The target is a bacterial RNA polymerase sigma-70 region 4 domain-containing protein.

Target sequence: MQKWEEIEQKKEYLKGYIKAKNREALIKDQIQQLRLDTMFPALQGDGMPRGSSQKDLSDYTAKIESLMEELKKEWVESVIRYERIRKAINKMNDEQEKEALTRYYILREKWKEIKNKMGVSEAKLYRIYDRALENFEIL

Starting binder sequence: SEEQEIKDAIDVAIAIVKPEAPKMTPEERRQVQSQTDALRKVRNDEGLSVKEKVKALEDYADFVIRLLN

Modelled complex:
């Protein structure tokens, strides 16, 4: 395996928590939107509230339950990814490398915020990050 | 080990839920504490399999997700 492929595998492993949290947020937004659409059909340009049928209420309930099940699955995935990633980062020796990876992949901070909190230049942060990826070992 | 991984995941789940307390009523906080205590007992029970501990974590997740959403 070439070095650039190893780095990409490490990034993919590290992104697991970020991805799970992003999908959780999207599912929460879908639940909220479905609730709003069902409660306030007039906001959809309908003009008048409409009575619900038993089938419409059943369809709504089934959709909400399906989204809740997906949300639970993503939450459990995020818990598992959080633990694995945090453990792998904590095995590293260099404190700046551990902090950079933790802030980016666990705390999900933006690069400007990480740079400022670590007290380093943007250029130095990128060098720390590059070294961190080289030294990171997938568990 | 697989068992240590699920124990660690349980610990993370409990830690992640703790800051959600301000979103809960006092009654909901009592329910969450009861579920958290039950999950901790499962975590610490050496007689329970990995599969049983995973099931307990999933049940805890279902409870928390439905309470908060």
């Amino acid at each position: 395996m070439q070095k650039w492929e190893e780095i990409e595998q490490k990034k993919e492993y590290l992104k697991g928590y970020i991805k799970a949290k992003n999908r959780e947020a999207l599912i929460k937004d879908q639940i909220q939107q479905l609730r709003l659409d069902t409660m306030f059909p007039a906001l959809q340009g309908d003009g008048m509230p409409r009575g619900s049928s038993q089938k419409d209420l059943s369809d709504y309930t089934a959709k909400i339950e399906s989204l809740m099940e997906e949300l639970k699955k993503e939450w459990v995935e995020s818990v598992i990814r959080y633990e694995r990633i945090r453990k792998a980062i904590n095995k590293m020796n260099d404190e700046q490398e551990k902090e950079a990876l933790t802030r980016y992949y666990i705390l999900r901070e933006k690069w400007k915020e990480i740079k400022n909190k670590m007290g380093v230049s943007e250029a130095k942060l990128y060098r720390i990050y590059d070294r961190a990826l080289e030294n990171f070992e997938i568990l | 080990s697989e068992e240590q991984e699920i124990k660690d995941a349980i610990d993370v789940a409990i830690a992640i839920v703790k800051p959600e307390a301000p979103k809960m009523t006092p009654e909901e906080r009592r329910q969450v504490q009861s579920q958290t205590d039950a999950l901790r007992k499962v975590r610490n029970d050496e007689g329970l399999s990995v599969k049983e501990k995973v099931k307990a974590l999933e049940d805890y997740a279902d409870f928390v997700i439905r309470l908060l959403n």

Every structure and every effect on binding described here is a computed prediction, and none has been measured.

## Variant 1: Asp8Ser

With Asp8Ser in the binder's first helix, is binding to the target tightened or loosened?

Result: Seemingly neither, in the prediction. Asp8 forms a salt bridge with target Lys87 but also lies against the like-charged target Glu83. Serine gives up the bridge and hydrogen bonds to Glu83, so losing an attraction may be offset by relieving a repulsion. The starting design remains the current lead.

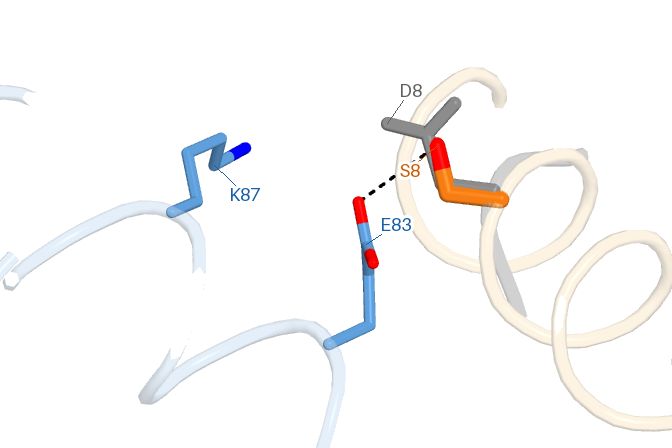
Asp8Ser beside target Glu83 and Lys87, with the old side chain in gray, the new one in orange and target residues in blue. Each close-up shows one of several predicted models, with close polar atoms joined by dashes; only those that persist from model to model count as bonds in the text.

## Variant 2: Asn69Arg

For Asn69Arg, at the binder's C-terminus, in which direction does binding change?

Result: Downward: predicted binding deteriorates. Asn69 packs against target Met68 and Leu71 and makes a backbone hydrogen bond to target Arg35. Arginine keeps only the Met68 contact and brings its positive charge close to Arg35. Repulsion and the lost contacts probably outweigh a new touch between binder Ile65 and target Met68. The edit is dropped.

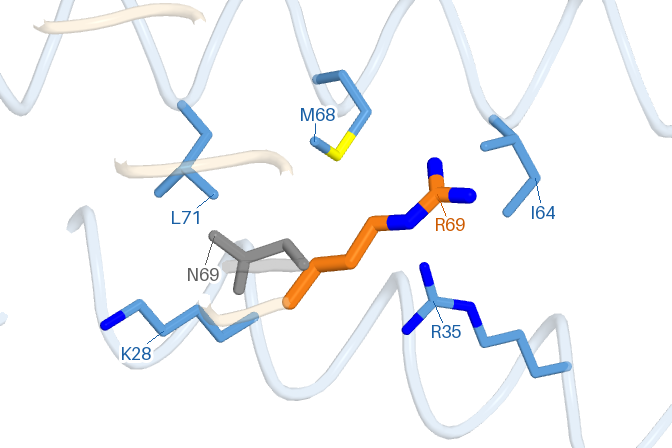
Asn69Arg with target Lys28, Arg35, Ile64, Met68 and Leu71.

## Variant 3: Asp62Pro

With Asp62Pro in the third helix, does the binder become less sticky toward the target?

Result: Yes, it is predicted to be less sticky. Both side chains rest against target Lys72, but contacts shift elsewhere. Binder Ile16 and Val17 leave target Trp75, and binder Ala13 leaves target Val79, while binder Glu5, Ala9 and Leu57 engage target Arg84, Ile80 and Trp75, respectively. Proline lacks the backbone NH that a helix uses for hydrogen bonding, so it may distort the helix and alter how the binder sits. Asp62 stays.

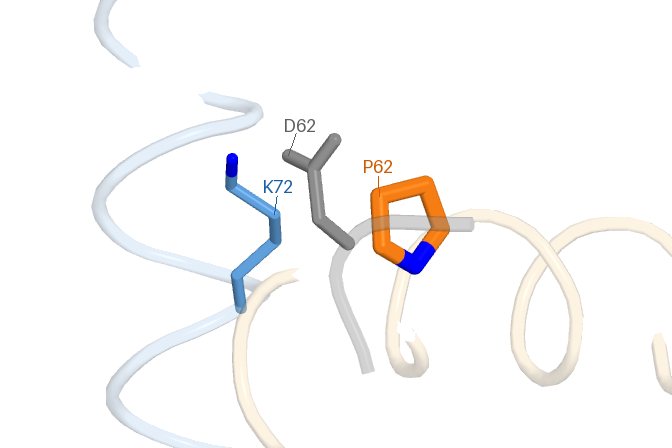
Asp62Pro next to target Lys72.

## Variant 4: Ser34Glu

Is Ser34Glu, in the binder's second helix, likely to harm binding?

Result: No, it is predicted to be neutral. Neither side chain makes lasting contact with the target, which probably explains the tolerance. A salt bridge appears elsewhere, between binder Glu5 and target Arg84, without evident benefit. The current lead is unchanged.

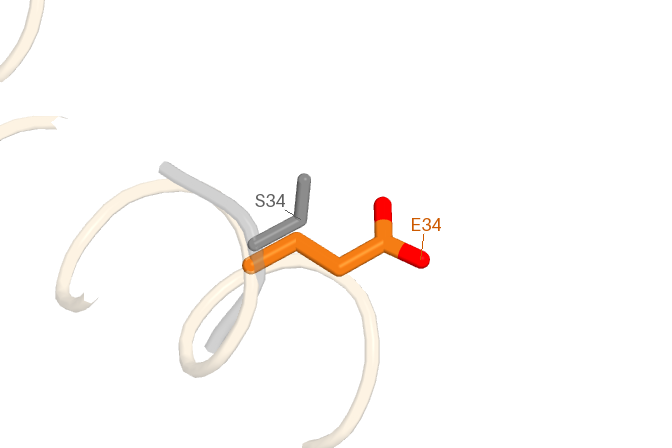
Ser34Glu, with no target residue near enough to draw.

## Variant 5: Arg66Ser

Could Arg66Ser, in the binder's third helix, weaken the interaction?

Result: Yes, it is predicted to weaken it greatly. Arg66 forms a salt bridge with target Glu65, which a short, neutral serine cannot reproduce. The variant has no reliably placed complex, so its contacts cannot be read, but the bridge may help anchor this end of the binder. Arg66 is retained.

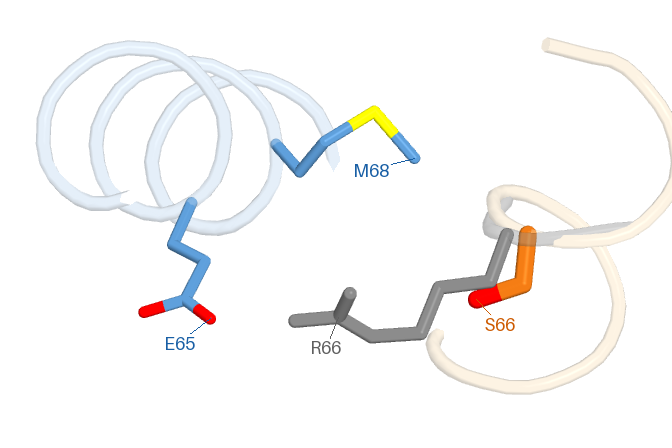
Arg66Ser with target Glu65 and Met68.

## Variant 6: Asp8Asn

Does Asp8Asn tighten or loosen the binder's hold?

Result: Neither, by the look of the model. Asparagine keeps roughly the shape of aspartate without its charge. Like serine, it loses the salt bridge to target Lys87 and hydrogen bonds to target Glu83. Both variants suggest that a charge is optional between these oppositely charged neighbors. The current lead keeps Asp8.

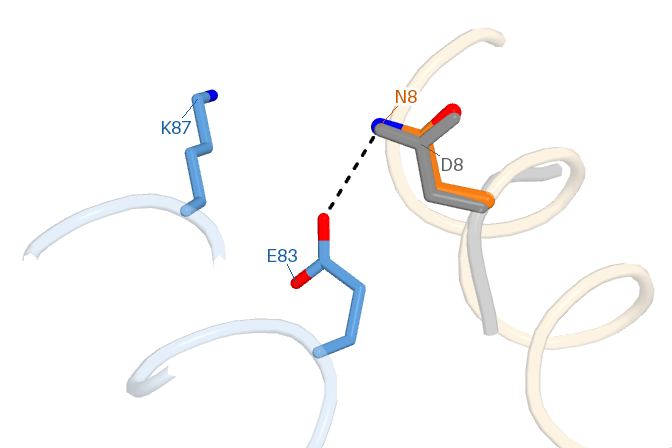
Asp8Asn beside target Glu83 and Lys87.

## Variant 7: Asn69Val

Which way does binding move with Asn69Val?

Result: Upward: computed binding improves. Valine keeps the packing against target Met68 and Leu71 and adds target Ile31. The hydrogen bond to target Arg35 survives, since it uses the binder's backbone. This greasy patch appears to suit a hydrocarbon side chain better than an amide. Elsewhere, binder Glu5 pairs with target Arg84, and binder Ile16 slips off target Trp75. This variant becomes the current lead.

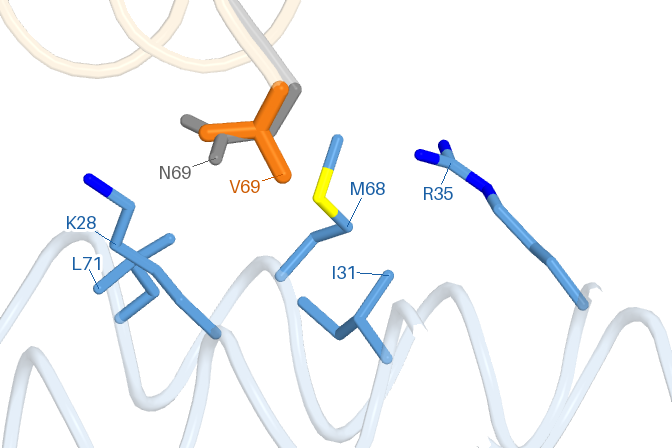
Asn69Val among target Lys28, Ile31, Arg35, Met68 and Leu71.

## Variant 8: Val69Glu

Does Val69Glu make the binder less sticky?

Result: Yes, less sticky in the model. Glutamate retains the contacts with target Met68, Leu71 and Arg35, but trades target Ile31 for Lys28, with which it forms no salt bridge. Binder Tyr60 also comes to touch target Trp75. The likely cost is replacing nonpolar packing with a charged group that prefers water. Val69 stays.

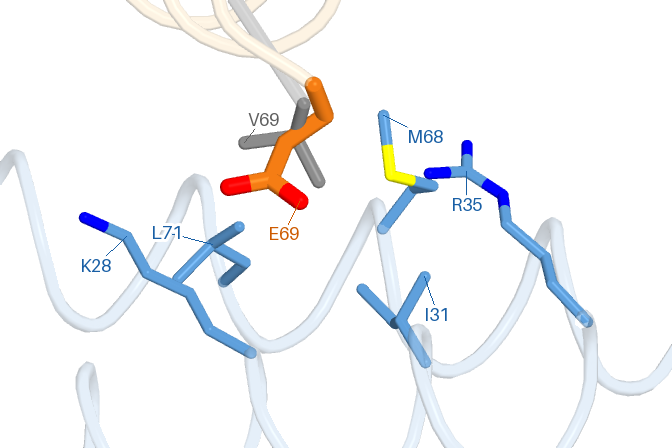
Val69Glu among target Lys28, Ile31, Arg35, Met68 and Leu71.

## Variant 9: Tyr60Lys

Is Tyr60Lys, in the binder's third helix, likely to be harmful?

Result: Yes, it is predicted to be very harmful. Tyr60 has no persistent target contact in the current lead, and the variant yields no trustworthy binding arrangement, so contacts do not explain the loss. The aromatic ring may support the binder's own fold in a way lysine cannot. The edit is discarded.

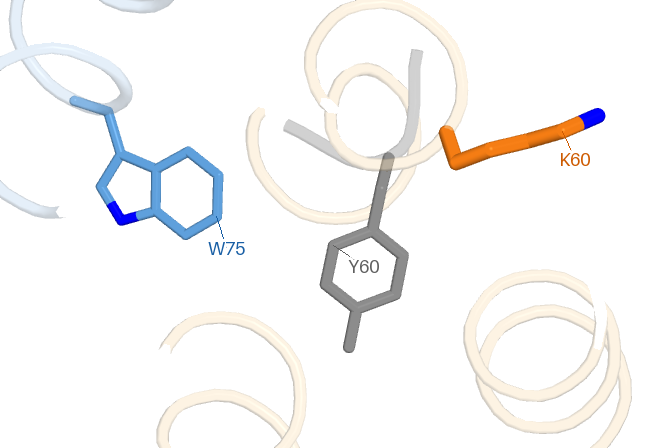
Tyr60Lys near target Trp75.

## Variant 10: Glu5Asn

Could Glu5Asn, early in the binder's first helix, weaken the interaction?

Result: Unlikely; predicted binding stays similar. Glu5 forms a salt bridge with target Arg84, whereas asparagine only grazes target Lys87. Binder Ile65 also loses touch with target Lys72. The bridge seems dispensable, perhaps because water competes well for charges at the edge of an interface. The current lead keeps Glu5.

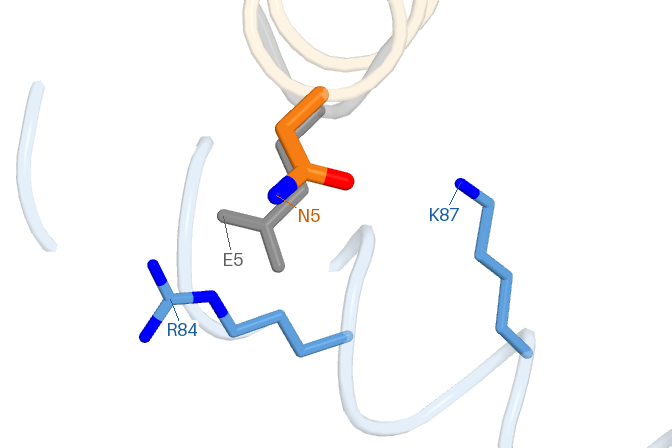
Glu5Asn with target Arg84 and Lys87.

## Variant 11: Ile65Glu

With Ile65Glu in the binder's third helix, is binding tightened or loosened?

Result: Loosened, and greatly so in the prediction. Ile65 packs against target Leu71, Lys72 and Trp75. Glutamate still touches Leu71 and Trp75, even hydrogen bonding to the latter, but loses Lys72 and approaches the like-charged target Glu24. Binder Tyr60 and Val69 gain contacts with target Trp75 and Lys28, respectively. These gains apparently cannot pay for repulsion and for placing a charge on a hydrophobic surface. The edit is dropped.

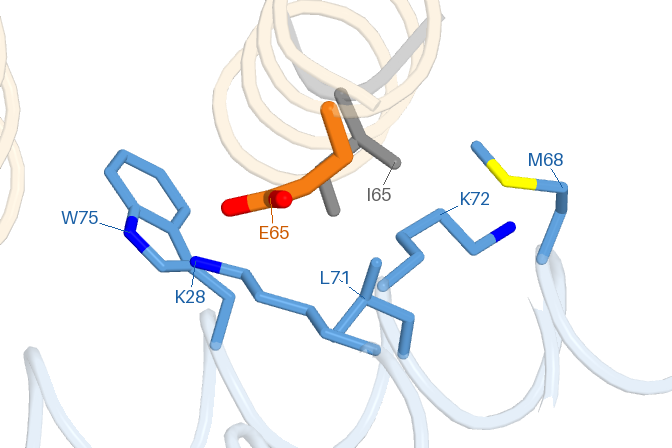
Ile65Glu with target Lys28, Met68, Leu71, Lys72 and Trp75.

## Variant 12: Ile65Leu

In which direction does Ile65Leu shift binding?

Result: Upward: modelled binding improves. Leucine meets the same target residues, Leu71, Lys72 and Trp75, so the contacts alone do not account for the gain. It stays hydrophobic but branches farther from the backbone, which may fit this surface better and generally favors a helix. Leu65 joins Val69 in the current lead.

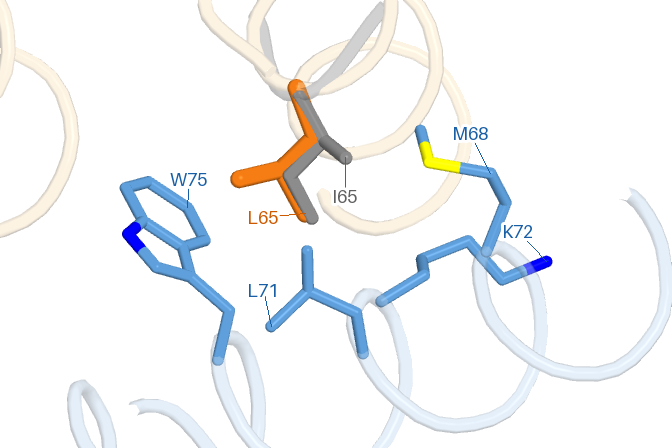
Ile65Leu with target Met68, Leu71, Lys72 and Trp75.

## Variant 13: Ala13Gly

With Ala13Gly in the first helix, does the binder become less sticky?

Result: No, it is predicted to be about equally sticky. The methyl group of Ala13 lies against target Trp75 and Val79, and glycine only brushes them. That small contact seems to contribute little, even on a hydrophobic patch. Ala13 remains.

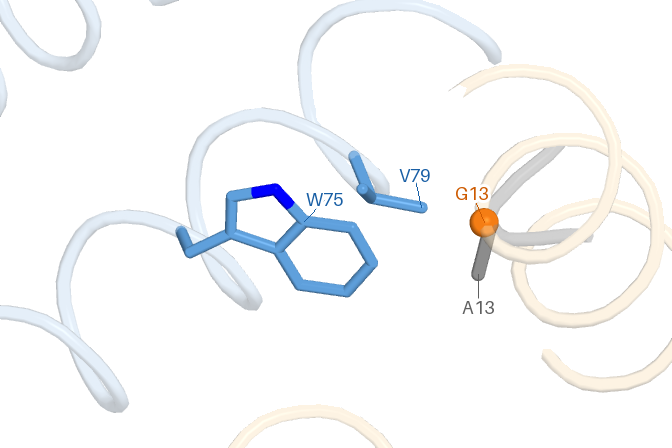
Ala13Gly facing target Trp75 and Val79.

## Variant 14: Lys18Leu

Is Lys18Leu, in the binder's first helix, likely to hurt binding?

Result: No, its expected effect is neutral. Neither lysine nor leucine settles against the target, so the added hydrophobicity presumably has no target surface to cover. The current lead is unchanged.

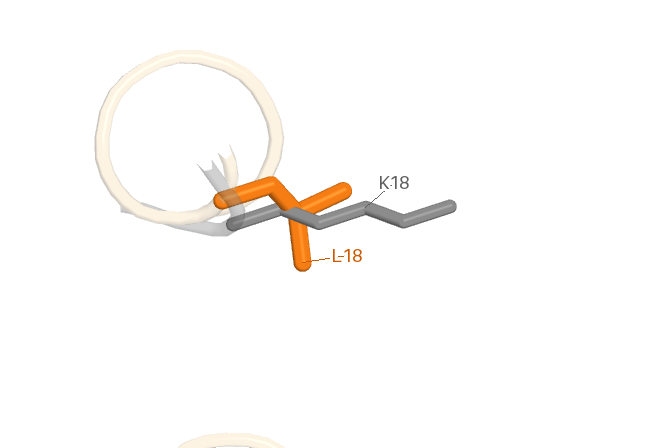
Lys18Leu, with no target residue within drawing range.

## Variant 15: Ala9Ile

Could Ala9Ile, in the binder's first helix, weaken the interaction?

Result: Unlikely; it is predicted to strengthen it. Ala9 scarcely reaches target Val79 and Ile80, while isoleucine packs against target Ile80 and Glu83. The larger side chain probably fills a gap, covering Ile80 and perhaps the hydrocarbon stem of Glu83. Ile9 is carried into the current lead.

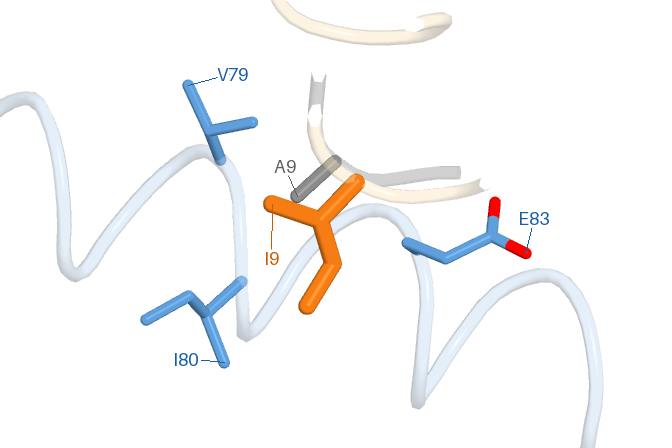
Ala9Ile with target Val79, Ile80 and Glu83.

## Variant 16: Ile16Phe

Does Ile16Phe, farther along the same helix, tighten or loosen binding?

Result: It tightens it, by the look of the prediction. In the current lead, Ile16 touches just target Trp75. Phenylalanine keeps that contact and extends to target Tyr17, Val79 and Tyr82. A broad, flat ring plausibly suits this aromatic cluster and shields more of it from water. Phe16 enters the current lead.

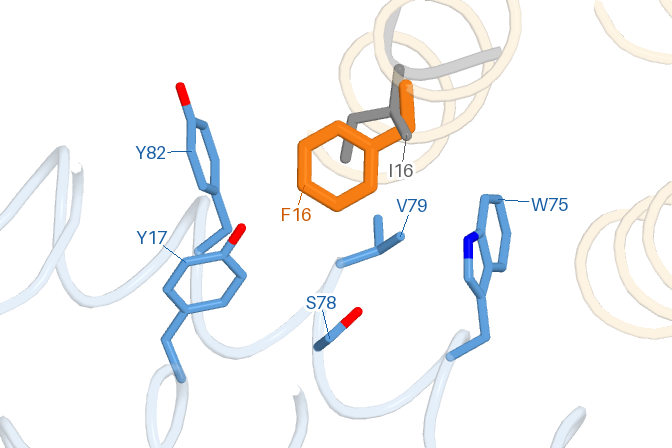
Ile16Phe among target Tyr17, Trp75, Ser78, Val79 and Tyr82.

## Variant 17: Glu58Trp

For Glu58Trp, in the binder's third helix, which way does binding go?

Result: The prediction shows no clear change. Glu58 just grazes target Lys72, whereas tryptophan lies against target Lys72, Lys73 and Val76, and binder Asp62 gains a salt bridge to Lys72. The extra contact brings no evident advantage, perhaps because flexible, charged lysines make a poor pocket for a large ring. Glu58 stays.

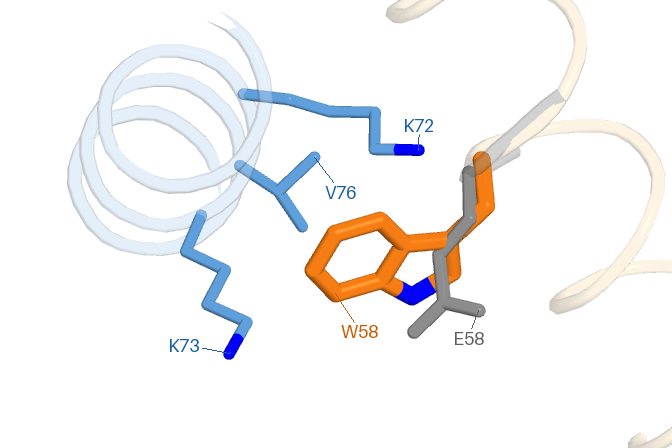
Glu58Trp with target Lys72, Lys73 and Val76.

## Variant 18: Val69Ile

Does Val69Ile leave the binder less sticky?

Result: No, about equally sticky in the model. Isoleucine preserves the packing on target Ile31, Met68 and Leu71 and the backbone hydrogen bond to target Arg35, and also reaches target Lys28. Valine seems already to cover the useful hydrophobic surface, and it is retained.

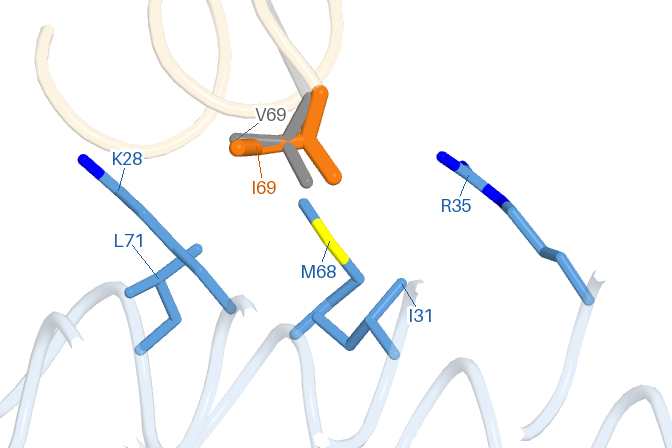
Val69Ile among target Lys28, Ile31, Arg35, Met68 and Leu71.

## Variant 19: Val17Met

Is Val17Met, in the binder's first helix, likely to be harmful?

Result: No, it is predicted to be neutral. Val17 packs against target Trp75, while the longer, more flexible methionine only skims it. This contact appears to be minor, possibly because other binder residues already cover the ring. The current lead keeps Val17.

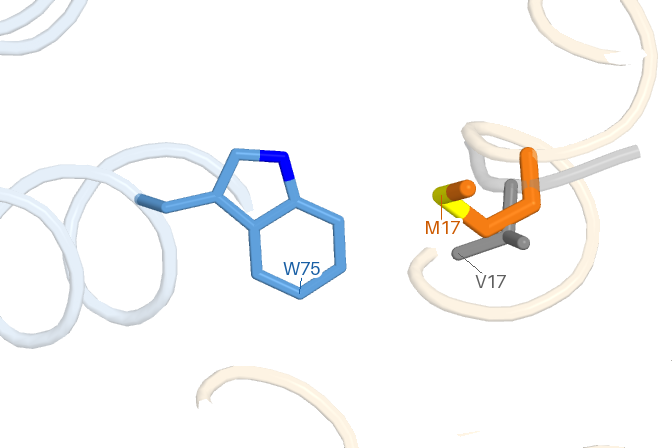
Val17Met near target Trp75.

## What the target wants

The best design carries Ala9Ile, Ile16Phe, Ile65Leu and Asn69Val. It is predicted to bind far better than the starting design, with a confidently modelled interface.

Final binder sequence: SEEQEIKDIIDVAIAFVKPEAPKMTPEERRQVQSQTDALRKVRNDEGLSVKEKVKALEDYADFVLRLLV

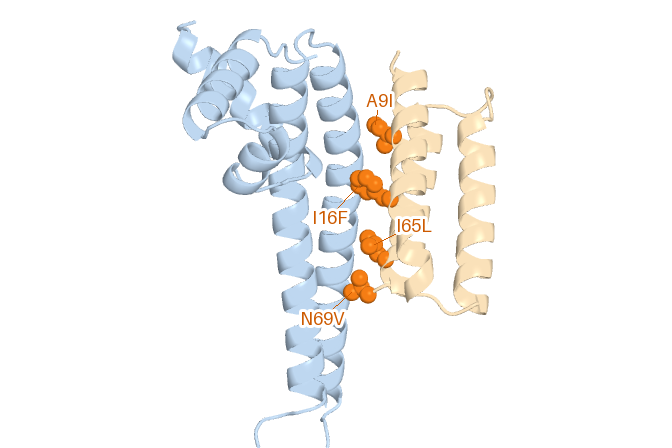
The final complex, with the target in pale blue, the binder in pale orange and the side chains that differ from the start as orange spheres.

The predictions favor hydrophobic side chains fitted to the helical face around target Trp75. On the binder's first helix, that means isoleucine at position 9 against target Ile80, and an aromatic ring at 16 among target Tyr17, Trp75, Val79 and Tyr82. At the other end, they favor leucine at 65 against target Leu71, Lys72 and Trp75, and valine or isoleucine at 69 against target Ile31, Met68 and Leu71, with the backbone bonded to target Arg35. Binder Val12 and Ala61 also line this face but were not varied.

The predictions also favor keeping binder Arg66, paired with target Glu65, and binder Tyr60, whose role may be structural. The salt bridges from binder positions 5 and 8 each appear optional, and positions 13, 17, 18, 34 and 58 tolerate the edits tried without gaining from them. The changes to avoid, as modelled, are glutamate at binder position 65, glutamate or arginine at 69, proline at 62, serine at 66 and lysine at 60.